Biochemist: The target is a KaiB domain-containing protein from Chromatiaceae: MTVVSPRNLKLFVTGDAPRSKRARANLAEALERIGLDPDAVPEIDLSADPVQTLTFGIFATPALLRTSEAGDTEVLYGDLSERRALERFLALG

The starting antibody Fv, numbered sequentially along each chain, is: VH: QVELVQSGAEVKKPGESLKISCKGSGYDFTDGALGWVRQAPGKGLEWMGEIAPYDSVTEYSPSFQGQVTISADKSISTAYLQWSSLKASDTAMYYCARLENGGVPFAYWGQGTLVTVSS VL: DIALTQPASVSGSPGQSITISCTGTSSDPGVGFLFSWYQQHPGKAPKLMIYEVTKRASGVSNRFSGSKSGNTASLTISGLQAEDEADYYCSSATNFSDYNVFGGGTKLTVL

This is the structural model for those sequences.
Amino acid sequence: MTVVSPRNLKLFVTGDAPRSKRARANLAEALERIGLDPDAVPEIDLSADPVQTLTFGIFATPALLRTSEAGDTEVLYGDLSERRALERFLALG
Amino acid sequence: QVELVQSGAEVKKPGESLKISCKGSGYDFTDGALGWVRQAPGKGLEWMGEIAPYDSVTEYSPSFQGQVTISADKSISTAYLQWSSLKASDTAMYYCARLENGGVPFAYWGQGTLVTVSS
Amino acid sequence: DIALTQPASVSGSPGQSITISCTGTSSDPGVGFLFSWYQQHPGKAPKLMIYEVTKRASGVSNRFSGSKSGNTASLTISGLQAEDEADYYCSSATNFSDYNVFGGGTKLTVL
Repeated sequence: MTVVSPRNLKLFVTGDAPRSKRARANLAEALERIGLDPDAVPEIDLSADPVQTLTFGIFATPALLRTSEAGDTEVLYGDLSERRALERFLALG
Repeated sequence: QVELVQSGAEVKKPGESLKISCKGSGYDFTDGALGWVRQAPGKGLEWMGEIAPYDSVTEYSPSFQGQVTISADKSISTAYLQWSSLKASDTAMYYCARLENGGVPFAYWGQGTLVTVSS
Repeated sequence: DIALTQPASVSGSPGQSITISCTGTSSDPGVGFLFSWYQQHPGKAPKLMIYEVTKRASGVSNRFSGSKSGNTASLTISGLQAEDEADYYCSSATNFSDYNVFGGGTKLTVL
């Protein structure tokens, strides 16, 4: 199974808000299940750096951003608690 | 098919306690979050709060913090909204709704529970 | 301090297009809004129509479309039909807090 590289992912959060804490944990668990290092995914805290909202077009948190080789982006919003949706998002296909 | 079934209508007096329920089926109840939405007669929708049944973490709208208790029993796939002392201003329709992926759209709604609080 | 403001009412004739607006405001800088739209007929639970600004929920007619400009979302209903007469609510998640906000609702009358 081919999956995205962690360097093509970014996790956007608002500090330690409950949905953001769940998203961190859920993403880490999903990455570990497929043999990837969760610490390799950059995390952007919009409470600490709100200008990044405009830079990446992320208007709700938590959000998982995926960038393709061609520069196209996809976003999965929410706390990533629906495991099948997260697995599909992480799969190259 | 995802279904949210709420407990029946209630007629109560001020000062009485109440606990209403929302039972989910057709999905893994621990995936996502379940929210409560109030609609006073002739008024709009108000988000009250939510619970993530997986870890029982709750979040309340500032307007409802300390006014109600949201809880869940994941062993029976049921969420609850509870008052310790009802006021006449609590008269409203109360909906439960499932938030896909724990906080995005309210994709599935229960049928509503009408609570009437009057002397 | 987040609010969504909608007009109280709009009206249109069968076959016409109408647009309902929803403007997000906040006391904090940098707050973003991720808009959704709900339809509610009298005595019924709300129904999700549009999420993530532009995406139609399953089973929703392509006569319904969503867009935004800045912090103002628009729901456009084309080919207006009598059954479209309902209350319409915008809602938003934000990049500021974990709670959702609803607008005050817009009553659509089909004349």

Structural biologist: All structures and binding outcomes here are computed rather than measured.

Biochemist: Take E to R at position 50 and L to E at 99 in VH, with G to S at 30 and D to K at 98 in VL. Is affinity enhanced?

Structural biologist: VH E50 forms salt bridges with target R19 and R22, and VH L99 grazes R19. VL G30 brushes target P50 and T53, while VL D98 contacts A17 and R19. Predicted affinity is greatly diminished. VH R50 faces R19 and VL K98 loses contact, suggesting the target's arginines repel positive charge.

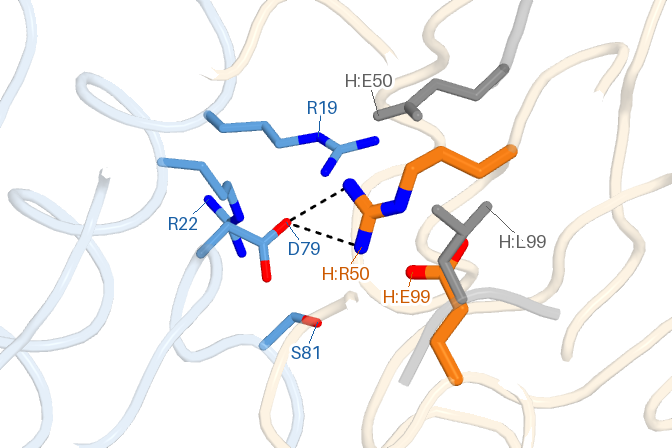
VH E to R at position 50 and L to E at 99 near target R19 and R22, with old side chains gray, new ones orange and target residues blue. Each close-up shows one of several predicted models, with close polar atoms joined by dashes; the text counts only contacts that most of the models share.

Biochemist: Does VH N to K at position 101 make a better binder alongside VL A to W at 93, F to S at 96 and D to L at 98?

Structural biologist: VH N101 hydrogen-bonds to the target backbone around D79. VL A93 grazes F59 and A60, VL F96 brushes T14, and VL D98 holds R19. This design is predicted much worse, with no reliable structure to explain why.

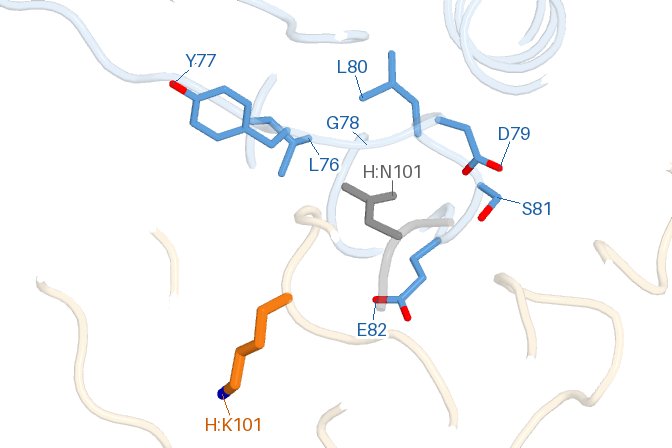
VH N to K at position 101, superimposed on the parent pose beside target L76 through E82.

Biochemist: Would VL P to V at position 29 and G to I at 32 disrupt binding?

Structural biologist: The proline has no stable contact, and the glycine skims target F59. Modelled binding is severely disrupted. The complex is uncertain, though replacing proline and glycine may reshape the loop.

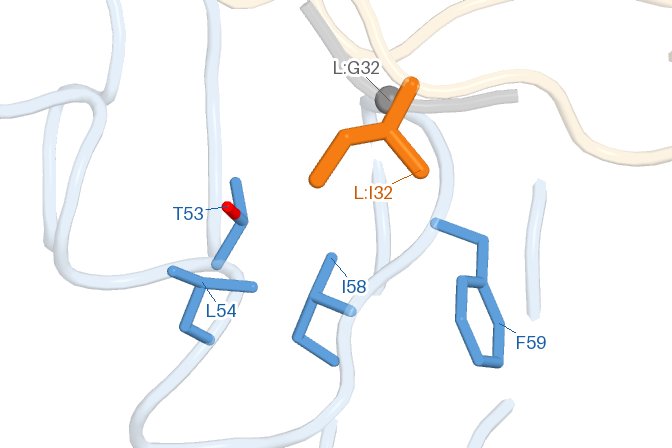
VL G to I at position 32 near target T53 and F59.

Biochemist: After VH N to G at position 101 and VL G to L at 30, does binding go down?

Structural biologist: The asparagine bonds to target Y77, D79, S81 and E82; the glycine hardly reaches P50 and T53. Predicted binding goes up instead, making this the parent sequence. VH G101 and G103 form backbone bonds with L80 and Y77, respectively, and VL L30 rests against P50. Loop flexibility, hydrophobic packing or both may help.

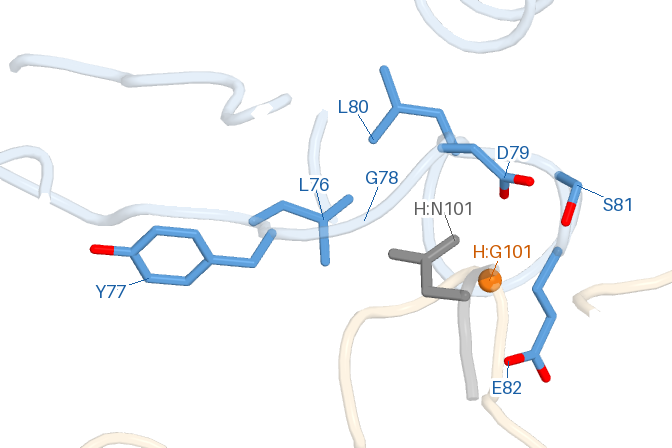
VH N to G at position 101 beside target Y77 through E82.

Biochemist: Does VH G to R at position 103, with VL E to G at 52, gain or lose affinity?

Structural biologist: Both old residues contact target Y77, the glycine through its backbone. Computed affinity falls steeply. No dependable pose emerges, so disturbance around Y77 is only a guess.

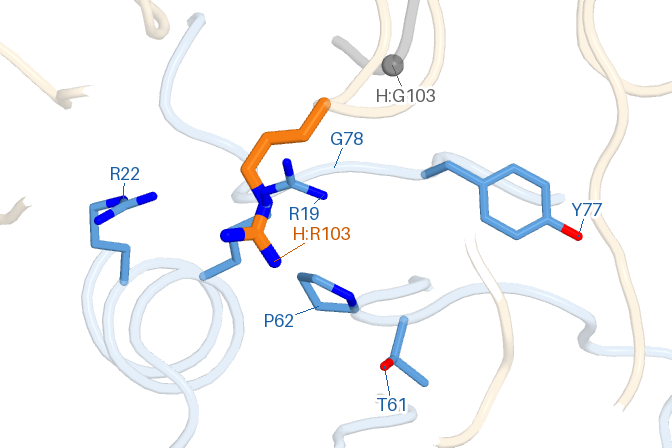
VH G to R at position 103, overlaid on the parent pose near target R19 and Y77.

Biochemist: Is affinity enhanced by VH A to T at position 33 and V to D at 57, plus VL F to Y at 33 and D to E at 98?

Structural biologist: VH A33 lacks steady contact, VH V57 meets target P18, VL F33 grazes F59, and VL D98 holds R19. Predicted affinity is enhanced, and this becomes the parent sequence. VH D57 lies against R22, and VL E98 adds hydrogen bonds to S20 and T61. Glutamate's longer reach plausibly helps, though no replacement is isolated.

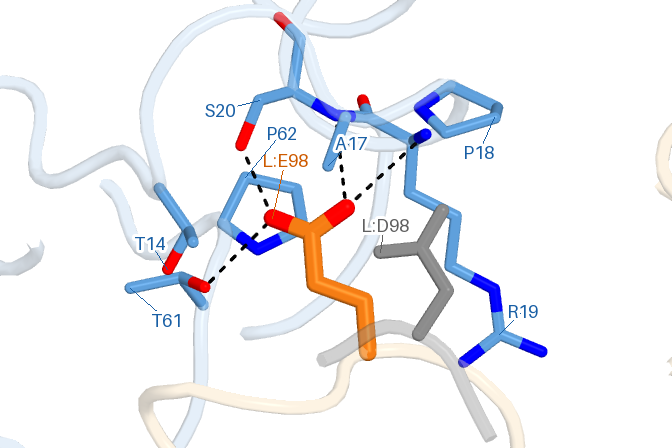
VL D to E at position 98 beside target R19, S20 and T61.

Biochemist: Is the binder better with two reversions, VH D to V at position 57 and VL Y to F at 33?

Structural biologist: The aspartate contacts target R22, while the tyrosine skims F59. It is predicted worse. VH V57 scarcely reaches R22, whereas VL F33 still skims F59, so losing the acid seems the likelier cause.

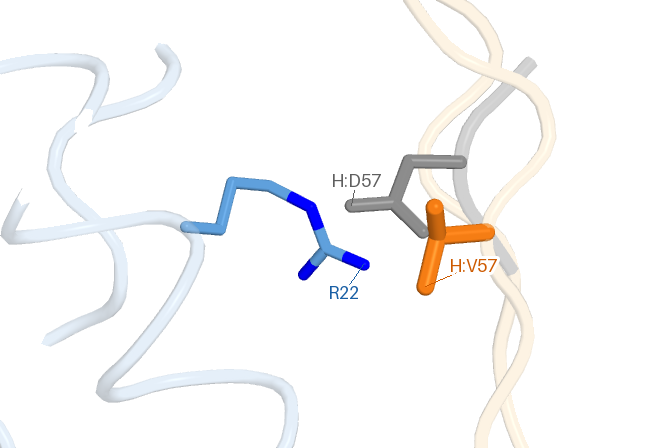
VH D to V at position 57 beside target R22.

Biochemist: Would VH G to L at position 103 disrupt binding, together with VL G to Q at 32, Y to I at 33 and N to L at 95?

Structural biologist: The first three make glancing contacts, but VL N95 hydrogen-bonds to target T14, T53 and F59. Predicted binding is badly disrupted. Despite new packing, the bonds to T53 and F59 disappear, as does VL T94's to T61. Hydrophobic bulk apparently cannot replace them.

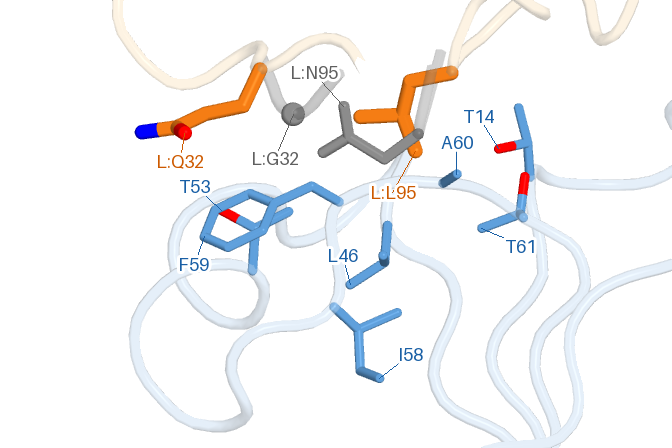
VL N to L at position 95 and G to Q at 32 near target T53, F59 and T61.

Biochemist: Does binding drop after VH E to M at position 50, Y to F at 54 and D to M at 57, plus VL G to A at 32?

Structural biologist: Both acids engage target R22, and VH E50 also pairs with R19. The tyrosine meets R83; the glycine brushes T53 and F59. Modelled binding drops. Packing on R83 and R22 persists, but VH M50 cannot form salt bridges, a likely cost.

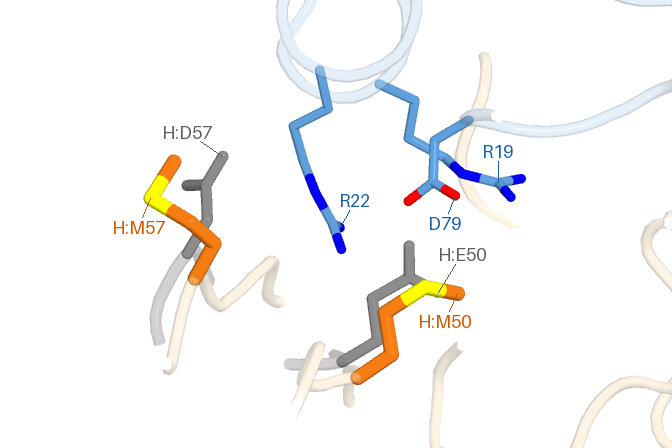
VH E to M at position 50 and D to M at 57 beside target R19 and R22.

Biochemist: Is affinity gained or lost with VH G to E at position 103 and VL L to F at 34?

Structural biologist: The glycine grazes target Y77, and the leucine sits against A60 and Y77. The prediction is a loss. Both new residues pack against Y77, but VL T94 loses its backbone bond to T61, perhaps displaced by the added bulk.

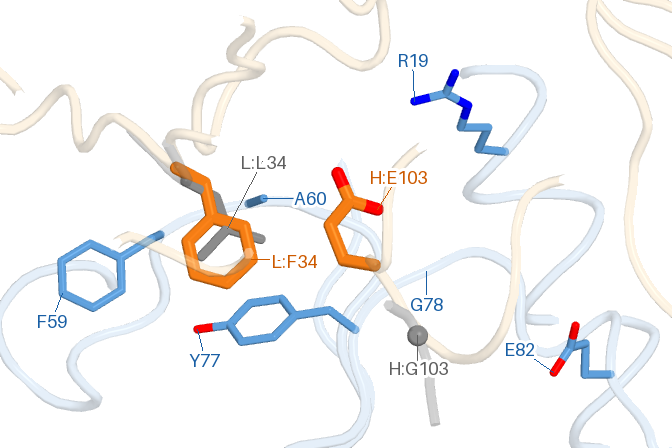
VL L to F at position 34 and VH G to E at 103 near target A60 and Y77.

Biochemist: Do VH D to N at position 31, G to R at 32 and E to Q at 100, with VL Y to H at 99, enhance affinity?

Structural biologist: VH D31 and G32 bond to the backbone of target R83 and S81, respectively. VH E100 brushes E82, and VL Y99 grazes R19. Expected affinity is sharply diminished. VH R32 gains a salt bridge to E82, but lost contacts with R83 and R84 may outweigh it.

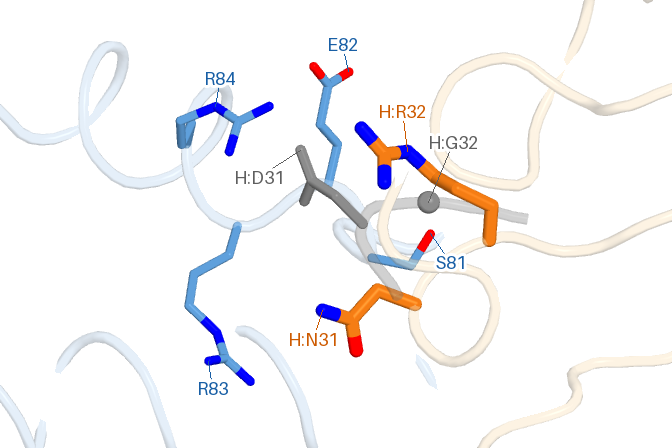
VH D to N at position 31 and G to R at 32 beside target S81 through R84.

Biochemist: Do VH Y to K at position 54 and L to S at 99 make a better binder?

Structural biologist: The tyrosine leans on target R83, and the leucine just reaches E82. This design is predicted better and becomes the parent sequence. VH K54 hydrogen-bonds to N26 and pairs with E29, while VH D57 gains a salt bridge to R22. Charge matching probably helps, though VH S99, without steady contact, could contribute indirectly.

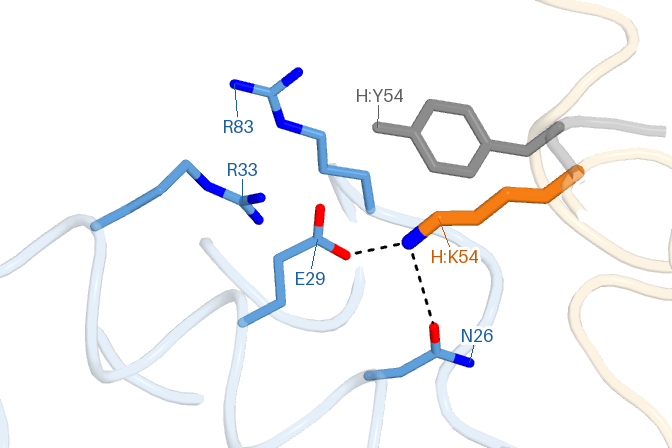
VH Y to K at position 54 with target N26, E29 and R83.

Biochemist: Would VH D to P at position 31, G to S at 101 and G to A at 102, plus VL P to G at 29, disrupt binding?

Structural biologist: VH D31 contacts target E82, VH G101 skims D79 and S81, VH G102 bonds to D79, and VL P29 grazes L54. Computed binding is disrupted. VH S101 adds hydrogen bonds, but VH G32 loses its bond to S81 and VH R98 its salt bridge to E82, possibly through altered loop shapes.

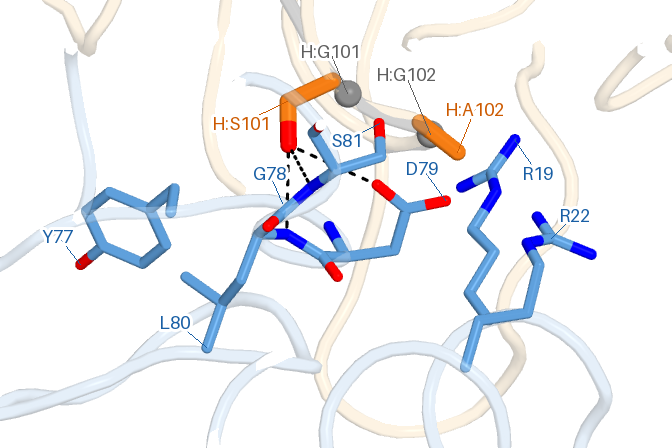
VH G to A at position 102 and G to S at 101 near target D79 and L80.

Biochemist: Does binding fall with VH D to V at position 57 and G to N at 101, plus VL L to G at 30 and E to D at 98?

Structural biologist: VH D57 pairs with target R22, and VH G101 skims D79 and S81. VL L30 covers P50, V51 and L54, and VL E98 meets A17. Predicted binding falls. These reversions recover bonds to D79 and R19, apparently too little to offset the lost salt bridge and leucine packing.

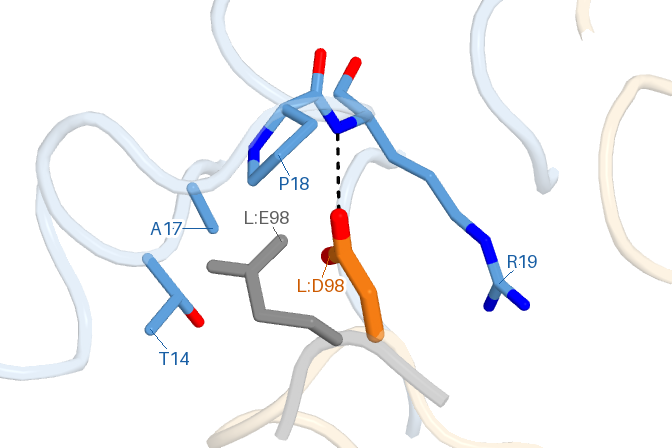
VL E to D at position 98 beside target A17 and R19.

Biochemist: Do VH S to L at position 99 and V to S at 104, with VL G to I at 32 and F to G at 96, gain or lose affinity?

Structural biologist: VH S99 has no stable partner; the others lightly touch target Y77, F59 and T14, respectively. The predicted loss is large. VL I32 presses against T53 and F59, while VL Y33 loses its backbone bond to F59. Crowding is plausible, but not separable from the other changes.

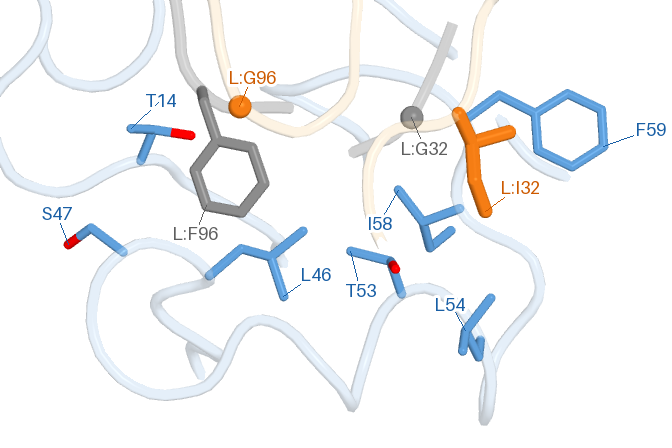
VL G to I at position 32 and F to G at 96 near target T14, T53 and F59.

Biochemist: Is affinity enhanced by VH G to E at position 102 and VL E to R at 98?

Structural biologist: The glycine's backbone bonds to target D79, and the glutamate contacts A17. Modelled affinity is greatly diminished. VH E102 trades D79 for a salt bridge with R88. VL R98 still meets A17, but its charge probably suits neighbouring R19 poorly.

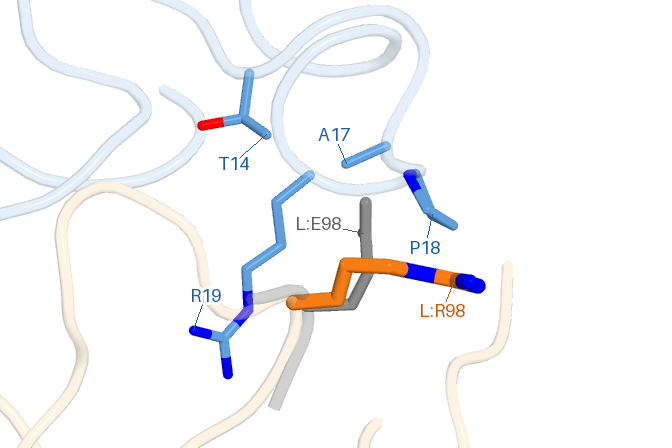
VL E to R at position 98 beside target A17 and R19.

Biochemist: Which design is best overall?

Structural biologist: The one carrying VH T33, K54, D57, S99 and G101 with VL L30, Y33 and E98, predicted to bind far better than the start: VH: QVELVQSGAEVKKPGESLKISCKGSGYDFTDGTLGWVRQAPGKGLEWMGEIAPKDSDTEYSPSFQGQVTISADKSISTAYLQWSSLKASDTAMYYCARSEGGGVPFAYWGQGTLVTVSS VL: DIALTQPASVSGSPGQSITISCTGTSSDPLVGYLFSWYQQHPGKAPKLMIYEVTKRASGVSNRFSGSKSGNTASLTISGLQAEDEADYYCSSATNFSEYNVFGGGTKLTVL

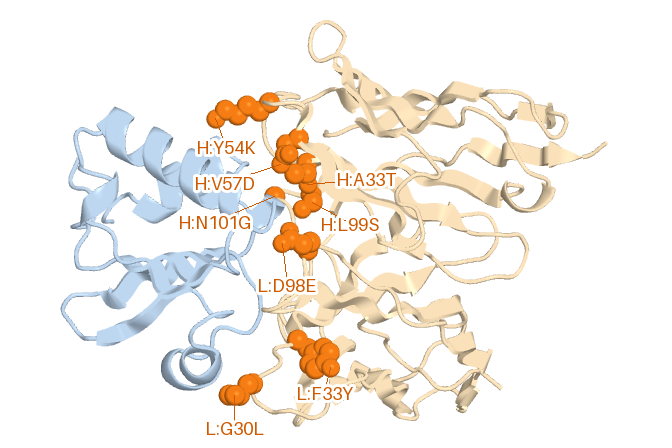
The final complex, with the target pale blue, the binder pale orange and side chains differing from the start as orange spheres.

Biochemist: What does this target want from a binder?

Structural biologist: The predictions favor acids at VH 50, VH 57 and VL 98 around target R19 and R22, and lysine at VH 54 facing N26 and E29. They favor leucine at VL 30 against the hydrophobic P50, V51 and L54, leucine at VL 34 against A60 and Y77, and asparagine at VL 95 bonding to T53. Backbone hydrogen bonds to target F59, T61, D79, S81 and E82 complete the interface.

Because the replacements come in groups, each preference is an inference. Still, the predictions favor keeping glycine at VH 32, VH 101 through 103 and VL 32, and avoiding positive charge beside target R19.